Designing a minibinder against a NIPSNAP domain-containing protein

The target was a NIPSNAP domain-containing protein from Pseudonocardiaceae.

Target sequence: MSAEHPIVARMRLLRRMGFHQDCIYDECFATVTVYFWRVWRGVRDAVLAYSADECSAYRVWAEDFDERNPFVVDADLRLWGRVGDFLDVTAELLSLAHPRAPGHFPSGQPPAR

Starting binder sequence: NSLGYFYMGGAENEEKAIKIAEKLLEEAKKENYDKEKIRKLVDELFEIMMFARPLKKEDMKKIVEVLRKVAKKVEEEQ

Structure prediction before any mutation:
């Protein structure tokens, strides 16, 4: 039995959870960023992996997302954001309750609407 | 350490990545290409990019171009 590296296993989990996997080449700095993203129930989740040890992840309403620059999301627009290693940021991202989930309200009350 | 990509020198990482990209392009040219082989090769390239950073600008650009060309061909069949 061959053991799968935890990072490879997490990349596979992201694909199962609906993330697309792409790369972004920055001609200015001659660098590549591995980019994982999904649009899920109106939010865009994204992970920008500069390396396995240096990642930036965020969640934003899909309607607020600017596809032309996934590296920059205004702090006022982010529903959540974190920097850290790949396993930590993706574990936290996958654990987030959806902003429209029933348990999102204090004391469990559903929205009045 | 079983994941030598973190600890390999830049020249070794570049040589491996370019060889994988060449294999990927050669397989994608076939009328009867093996989708599983394509998937494994793509996974290997992304692993190198996740674990290692010191690739030359020219090699990085080539790798990205190969990945996009292969994604386009696979997309036409899915």

Every structure and every effect on binding described here came from computation, not experiment.

The first variant changed F to L at position 6 in the binder's first helix and M to R at position 60 in its third. The starting design, which served as the template, had no reliable placement on the target, so neither residue had known partners. With these mutations, the target was predicted to be held more weakly. Placement remained uncertain.

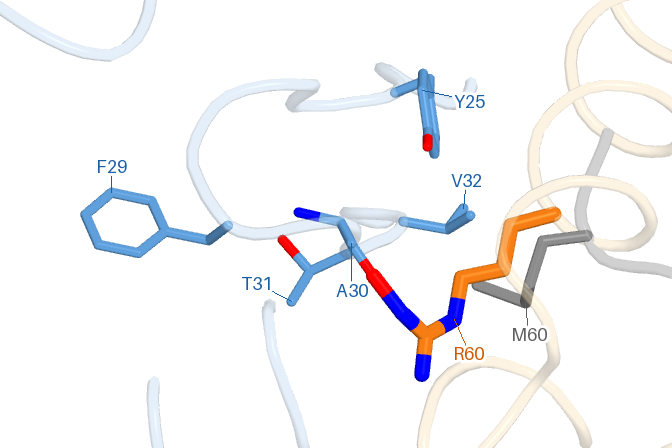
M to R at position 60, with the old side chain gray, the new one orange, and target residues Y25 and F29 to V32 blue. Here and below, any dashes link polar atoms that lie close in one sampled model; the text follows the consensus of the predictions, so the two can differ.

The next variant combined L to V at position 3 and F to M at position 6, both in the first helix, with E to Q at position 47 in the second. It underperformed the template in predicted binding, and no dependable contacts emerged to explain why.

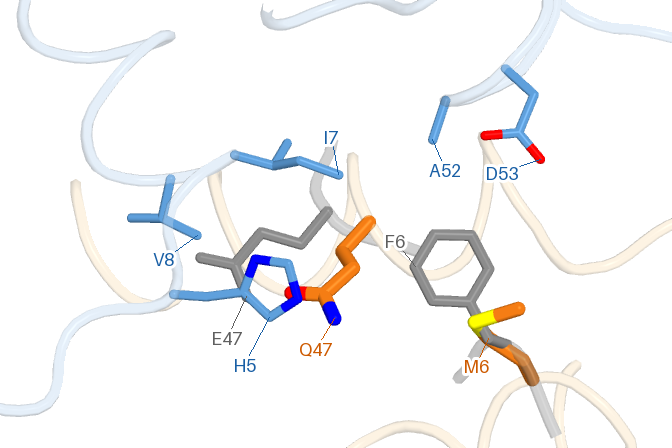
E to Q at position 47 and F to M at position 6, with target H5, I7 and V8.

Once E to H at position 47 was made alone, the modelled interaction was undermined. This binder also lacked a trustworthy orientation.

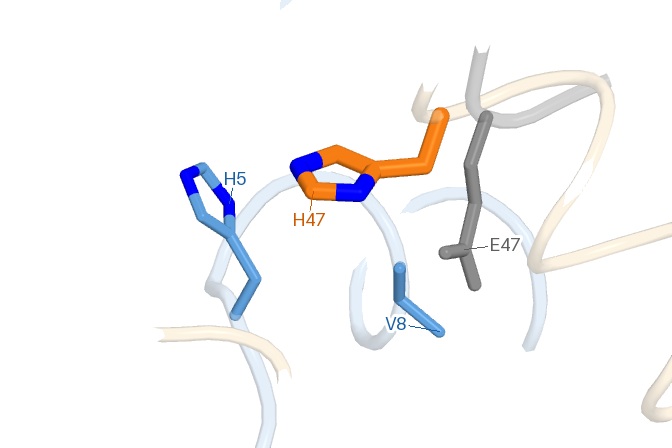
E to H at position 47, with target H5 and V8.

Three second-helix mutations came together: R to V at position 39, F to L at position 46 and M to K at position 50. The expected hold on the target was weaker, with the binding site still unresolved.

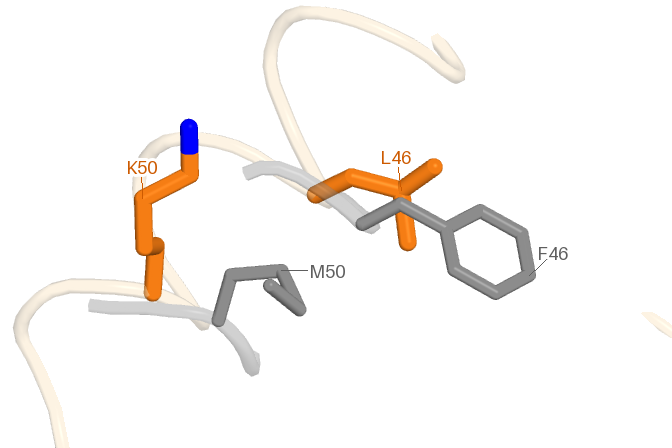
M to K at position 50 and F to L at position 46, with the old binder overlaid on the new pose and no target residue near enough to draw.

A binder carrying F to W at position 51, late in the second helix, fell short of the template in computed binding. The larger ring brought no definite placement.

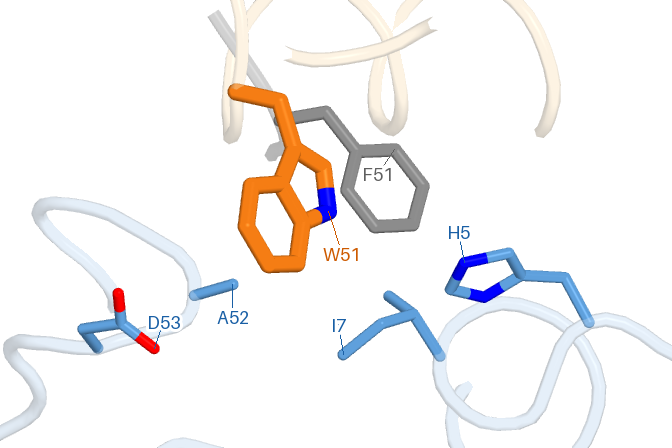
F to W at position 51, with target H5, I7, A52 and D53.

R to E at position 53 reversed a charge in the loop after that helix. The predicted interaction suffered, and the model was again too uncertain to suggest a cause.

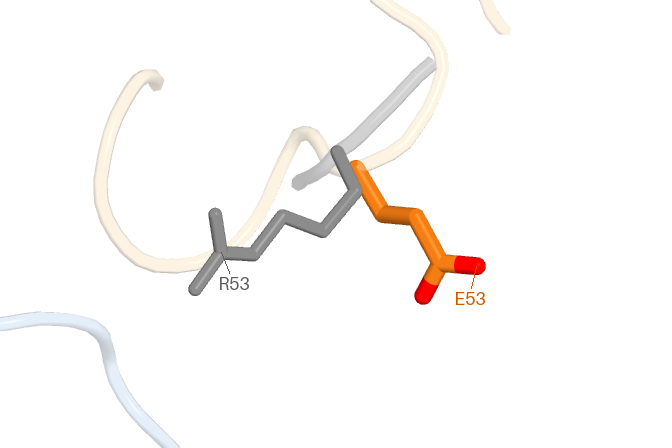
R to E at position 53, with the old binder overlaid on the new pose and no target residue within drawing range.

F to H at position 46 and F to K at position 51 made the second helix more polar. The target was predicted to be gripped less firmly, with no credible arrangement of the two chains.

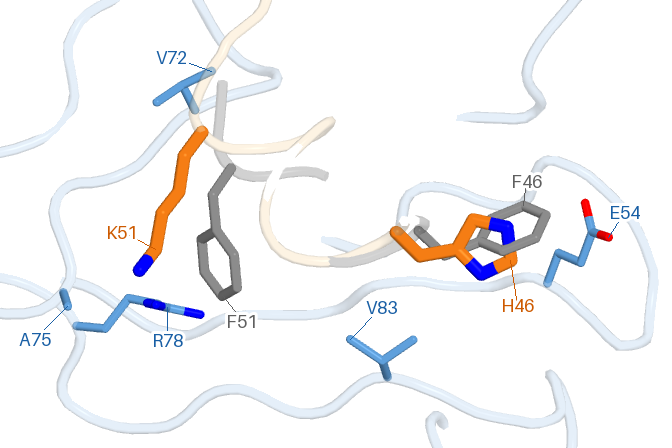
F to H at position 46 and F to K at position 51, with the old binder overlaid on the new pose near target E54, V72 and R78.

Another variant joined M to R at position 50 and F to Y at position 51 with L to N at position 67 in the third helix. It trailed the template in modelled binding. Without a settled orientation, no single mutation could be blamed.

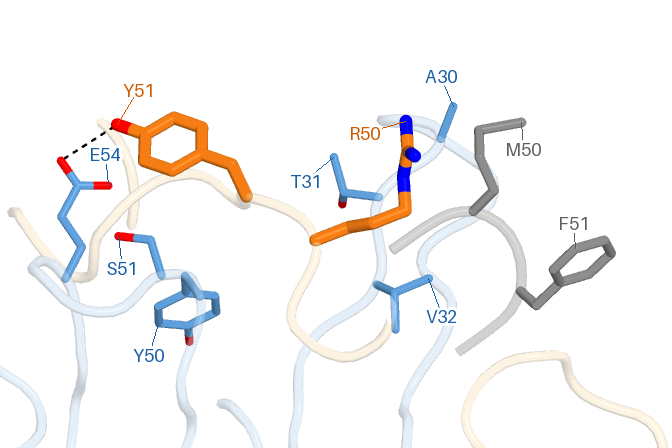
M to R at position 50 and F to Y at position 51, with the old binder overlaid on the new pose near target V32, Y50 and S51.

M to L at position 49 in the second helix was paired with A to K at position 71 in the third, neither old residue having established partners. The predicted interaction was strengthened, and this variant became the template. The binder now had a definite placement, with L49 against the target's V34 and K71 forming a salt bridge to the target's D22. A hydrophobic contact and a charge pair plausibly anchored both helices to the target's strands, though neither mutation was tested alone.

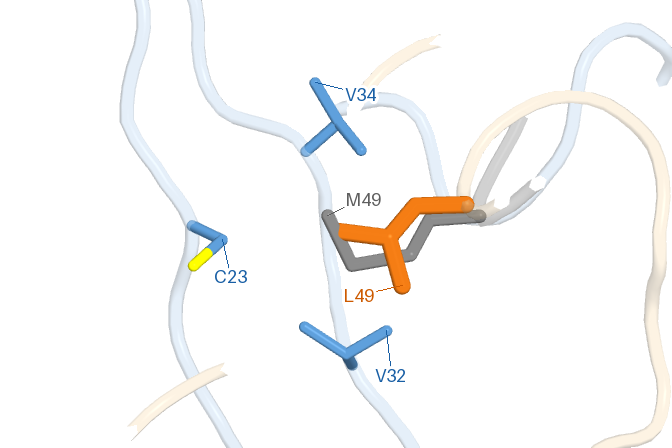
M to L at position 49, with target C23, V32 and V34.

F to A at position 46 removed a ring that had rested on the target's Q21, D22, C23 and V34. The target was predicted to be held far more tightly, and the mutation was carried forward. A46 still touched Q21 and V34, but the binder shifted. Its R39 and D43 gained hydrogen bonds to the backbone and side of the target's strand at Q21, and its L45 reached C23, while some contacts with V8, Y25 and A52 were lost. The ring had probably kept the helix from settling against the strands.

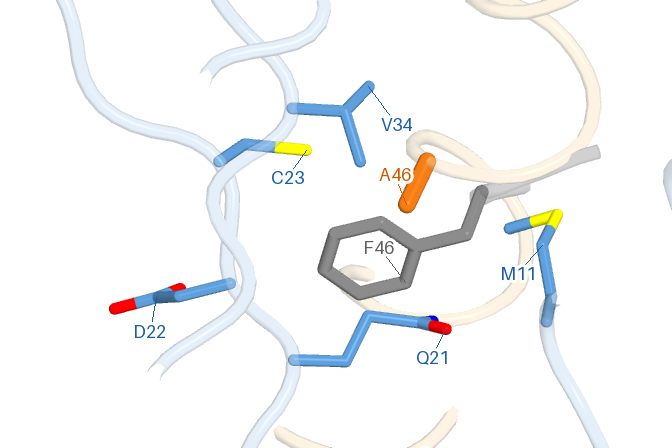
F to A at position 46, with target M11, Q21, D22, C23 and V34.

E to L at position 47 replaced an acid lying against the target's M11. This binder fell far below the template in predicted binding. L47 met the target's H5, I7 and V8 as the binder moved, both hydrogen bonds to Q21 vanished, and the binder's R39 approached the like-charged target R15. The leucine may have drawn the helix toward a hydrophobic patch at the expense of better contacts.

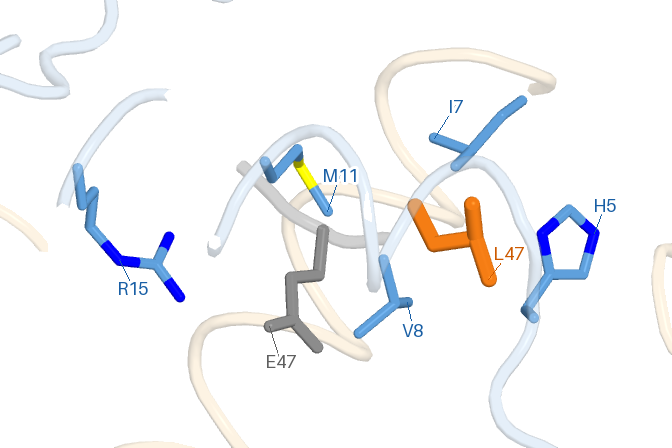
E to L at position 47, with target H5, I7, V8, M11 and R15.

R to Y at position 39 and V to L at position 64 came next. R39 had hydrogen-bonded to the backbone of the target's Q21, while V64, in the third helix, had touched its Y25, E27, A30 and T31. The modelled interaction was greatly undermined. Y39 lay on the target's R15 and L64 on its Y25 and V32, while the binder's L49 and M50 lost contact with V32 and I7, respectively. The missing hydrogen bond or the extra bulk at 64 could have been responsible.

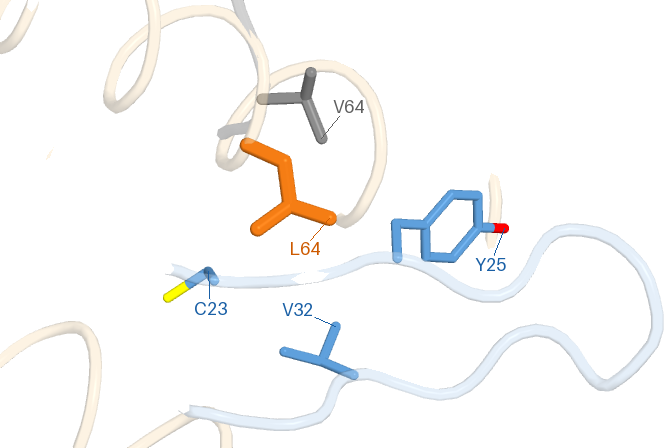
V to L at position 64, with the old binder overlaid on the new pose beside target C23, Y25 and V32.

E to M at position 47 put a flexible, uncharged side chain at the contact with the target's M11. The expected hold was far weaker. M47 kept M11 and added I7 and V8, but the hydrogen bonds to Q21 disappeared again. Since every replacement tried here had removed the acid, its charge probably helped position the helix near the target's arginines.

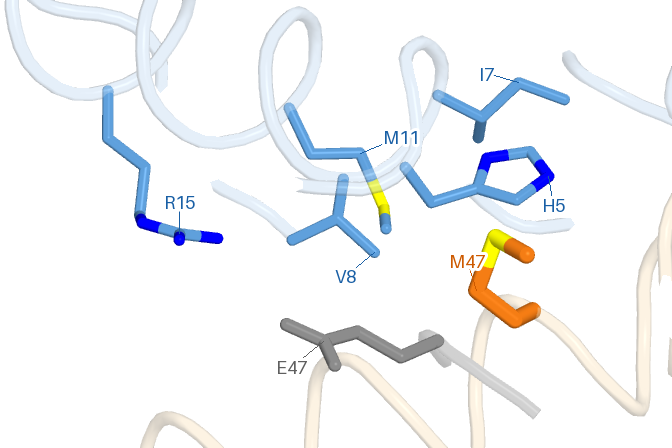
E to M at position 47, with target I7, V8, M11 and R15.

F to Y at position 51 added a hydroxyl to a ring that contacted the target's H5, I7 and V8. This variant outperformed the template in predicted binding and replaced it. Y51 kept H5 and V8, the binder's Y7 reached H5, and its E47 formed a salt bridge with the target's R12, although a backbone hydrogen bond from the binder's M50 to the target's A52 was lost. The gain may have come from this small rearrangement more than from the ring's own contacts.

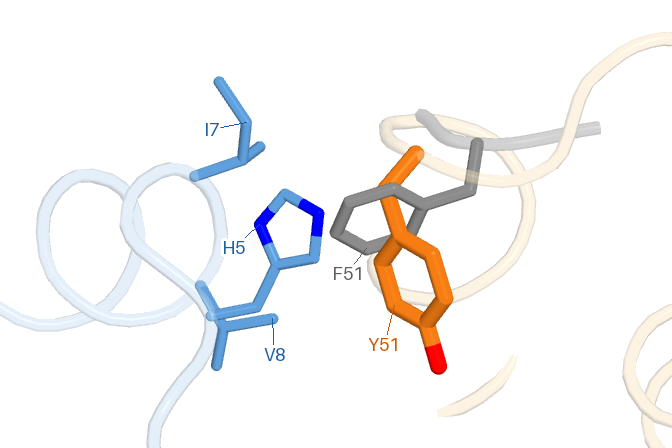
F to Y at position 51, with target H5, I7 and V8.

G to S at position 9, V to L at position 42 and Y to T at position 51 were made together. G9, in the first helix, had no lasting target contact, V42 in the second touched the target's C23, and Y51 touched its H5 and V8. The computed interaction was strengthened, and all three were kept. S9 still had no steady partner, L42 only grazed Q21 and C23, and T51 sat against H5 and I7. The binder's D43 gained a salt bridge to the target's R15 and its M50 reached S51, perhaps outweighing a new proximity between two acids, binder E65 and target E27. No mutation could be credited alone, but position 51 evidently did not need a ring.

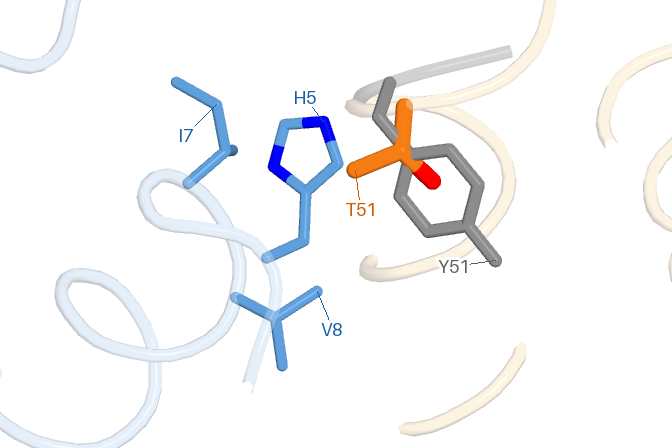
Y to T at position 51, with target H5, I7 and V8.

R to K at position 68 altered a third-helix residue that lay on the target's Y25 and formed a salt bridge with its E27. The target was predicted to be held about equally tightly, and the template kept arginine. K68 reproduced both interactions, suggesting that either long, positive side chain would serve.

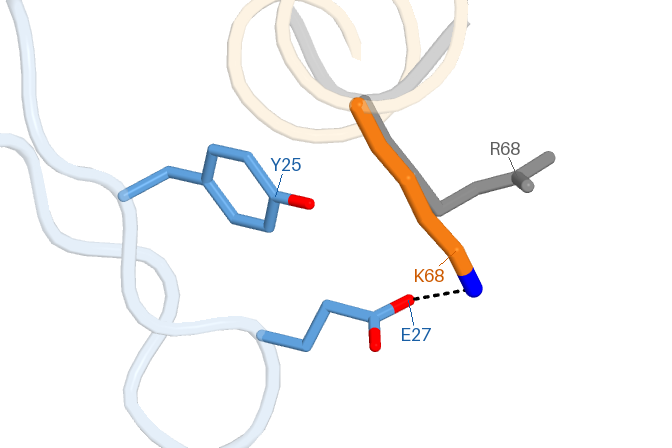
R to K at position 68, with target Y25 and E27.

M to W at position 50 enlarged a residue nestled among the target's I7, M11, V34, A49, S51, A52 and F86. This binder badly underperformed the template in modelled binding. W50 kept most of those neighbors and traded A52 for Y50, but the binder's D43 lost its hydrogen bond to the target's Q21. The rigid ring probably fitted this largely hydrophobic pocket less well than flexible methionine.

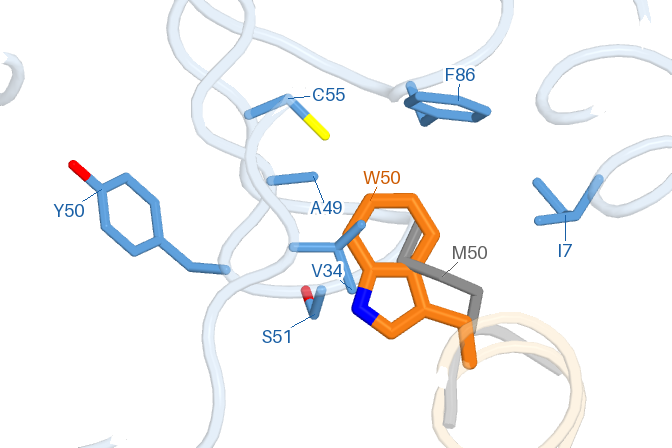
M to W at position 50, with target I7, V34, A49, Y50, S51 and F86.

E to L at position 47 was combined with V to L at position 64 and E to K at position 65. E47 had touched the target's V8 and M11 and formed salt bridges with R12 and R15, V64 had rested on Y25, E27 and A30, and E65 had sat near E27. The predicted interaction was severely weakened. The binder shifted, taking L47 to the target's H5, I7 and V8 and L64 to its C23, Y25 and V32, while K65 found no stable partner. Losing the acid at 47 was a likely contributor, given the earlier result with leucine alone.

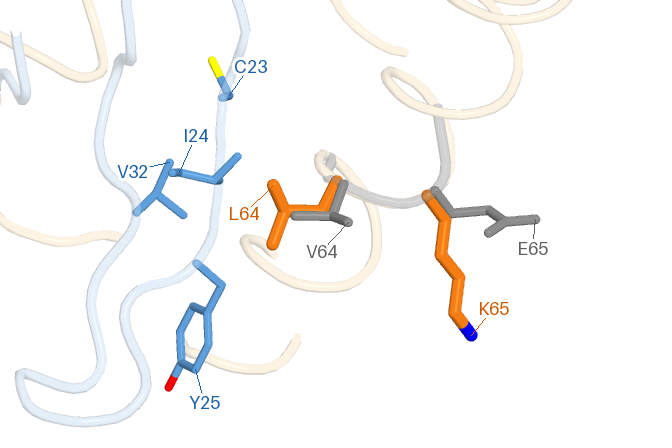
V to L at position 64 and E to K at position 65, with the old binder overlaid on the new pose near target C23, Y25 and V32.

The best design overall carried S9, L42, A46, L49, T51 and K71. It had a confidently modelled interface and far better predicted binding than the start.

Final binder sequence: NSLGYFYMSGAENEEKAIKIAEKLLEEAKKENYDKEKIRKLLDELAEILMTARPLKKEDMKKIVEVLRKVKKKVEEEQ

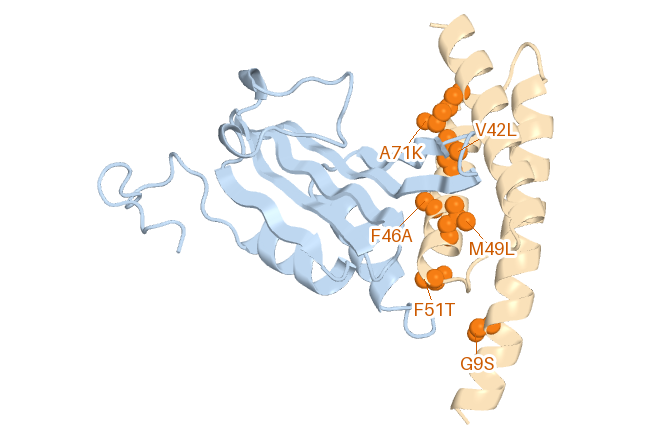
The final complex, with the target pale blue, the binder pale orange and side chains that differ from the start as orange spheres.

The predictions favored an interface carried by the binder's second and third helices. On the second, they favored flexible, hydrophobic M50 in the pocket around the target's I7, M11, V34 and F86, a small residue at 46 over V34, and leucine at 49 against V32. Acids at 43 and 47 matched the target's R12 and R15, with D43 also hydrogen-bonding to Q21, while position 51 accepted tyrosine or threonine.

On the third helix, the favored design laid hydrophobic M60, V64 and L67 over the target's surface around Y25, A30 and V32, and K57 hydrogen-bonded to the backbone of its F29. Positive side chains at 68 and 71 paired with the target's E27 and D22. The predictions argued against phenylalanine at 46, tryptophan at 50 and uncharged replacements at 47. Leucine at 64 also looked unfavorable, although it was never tried alone.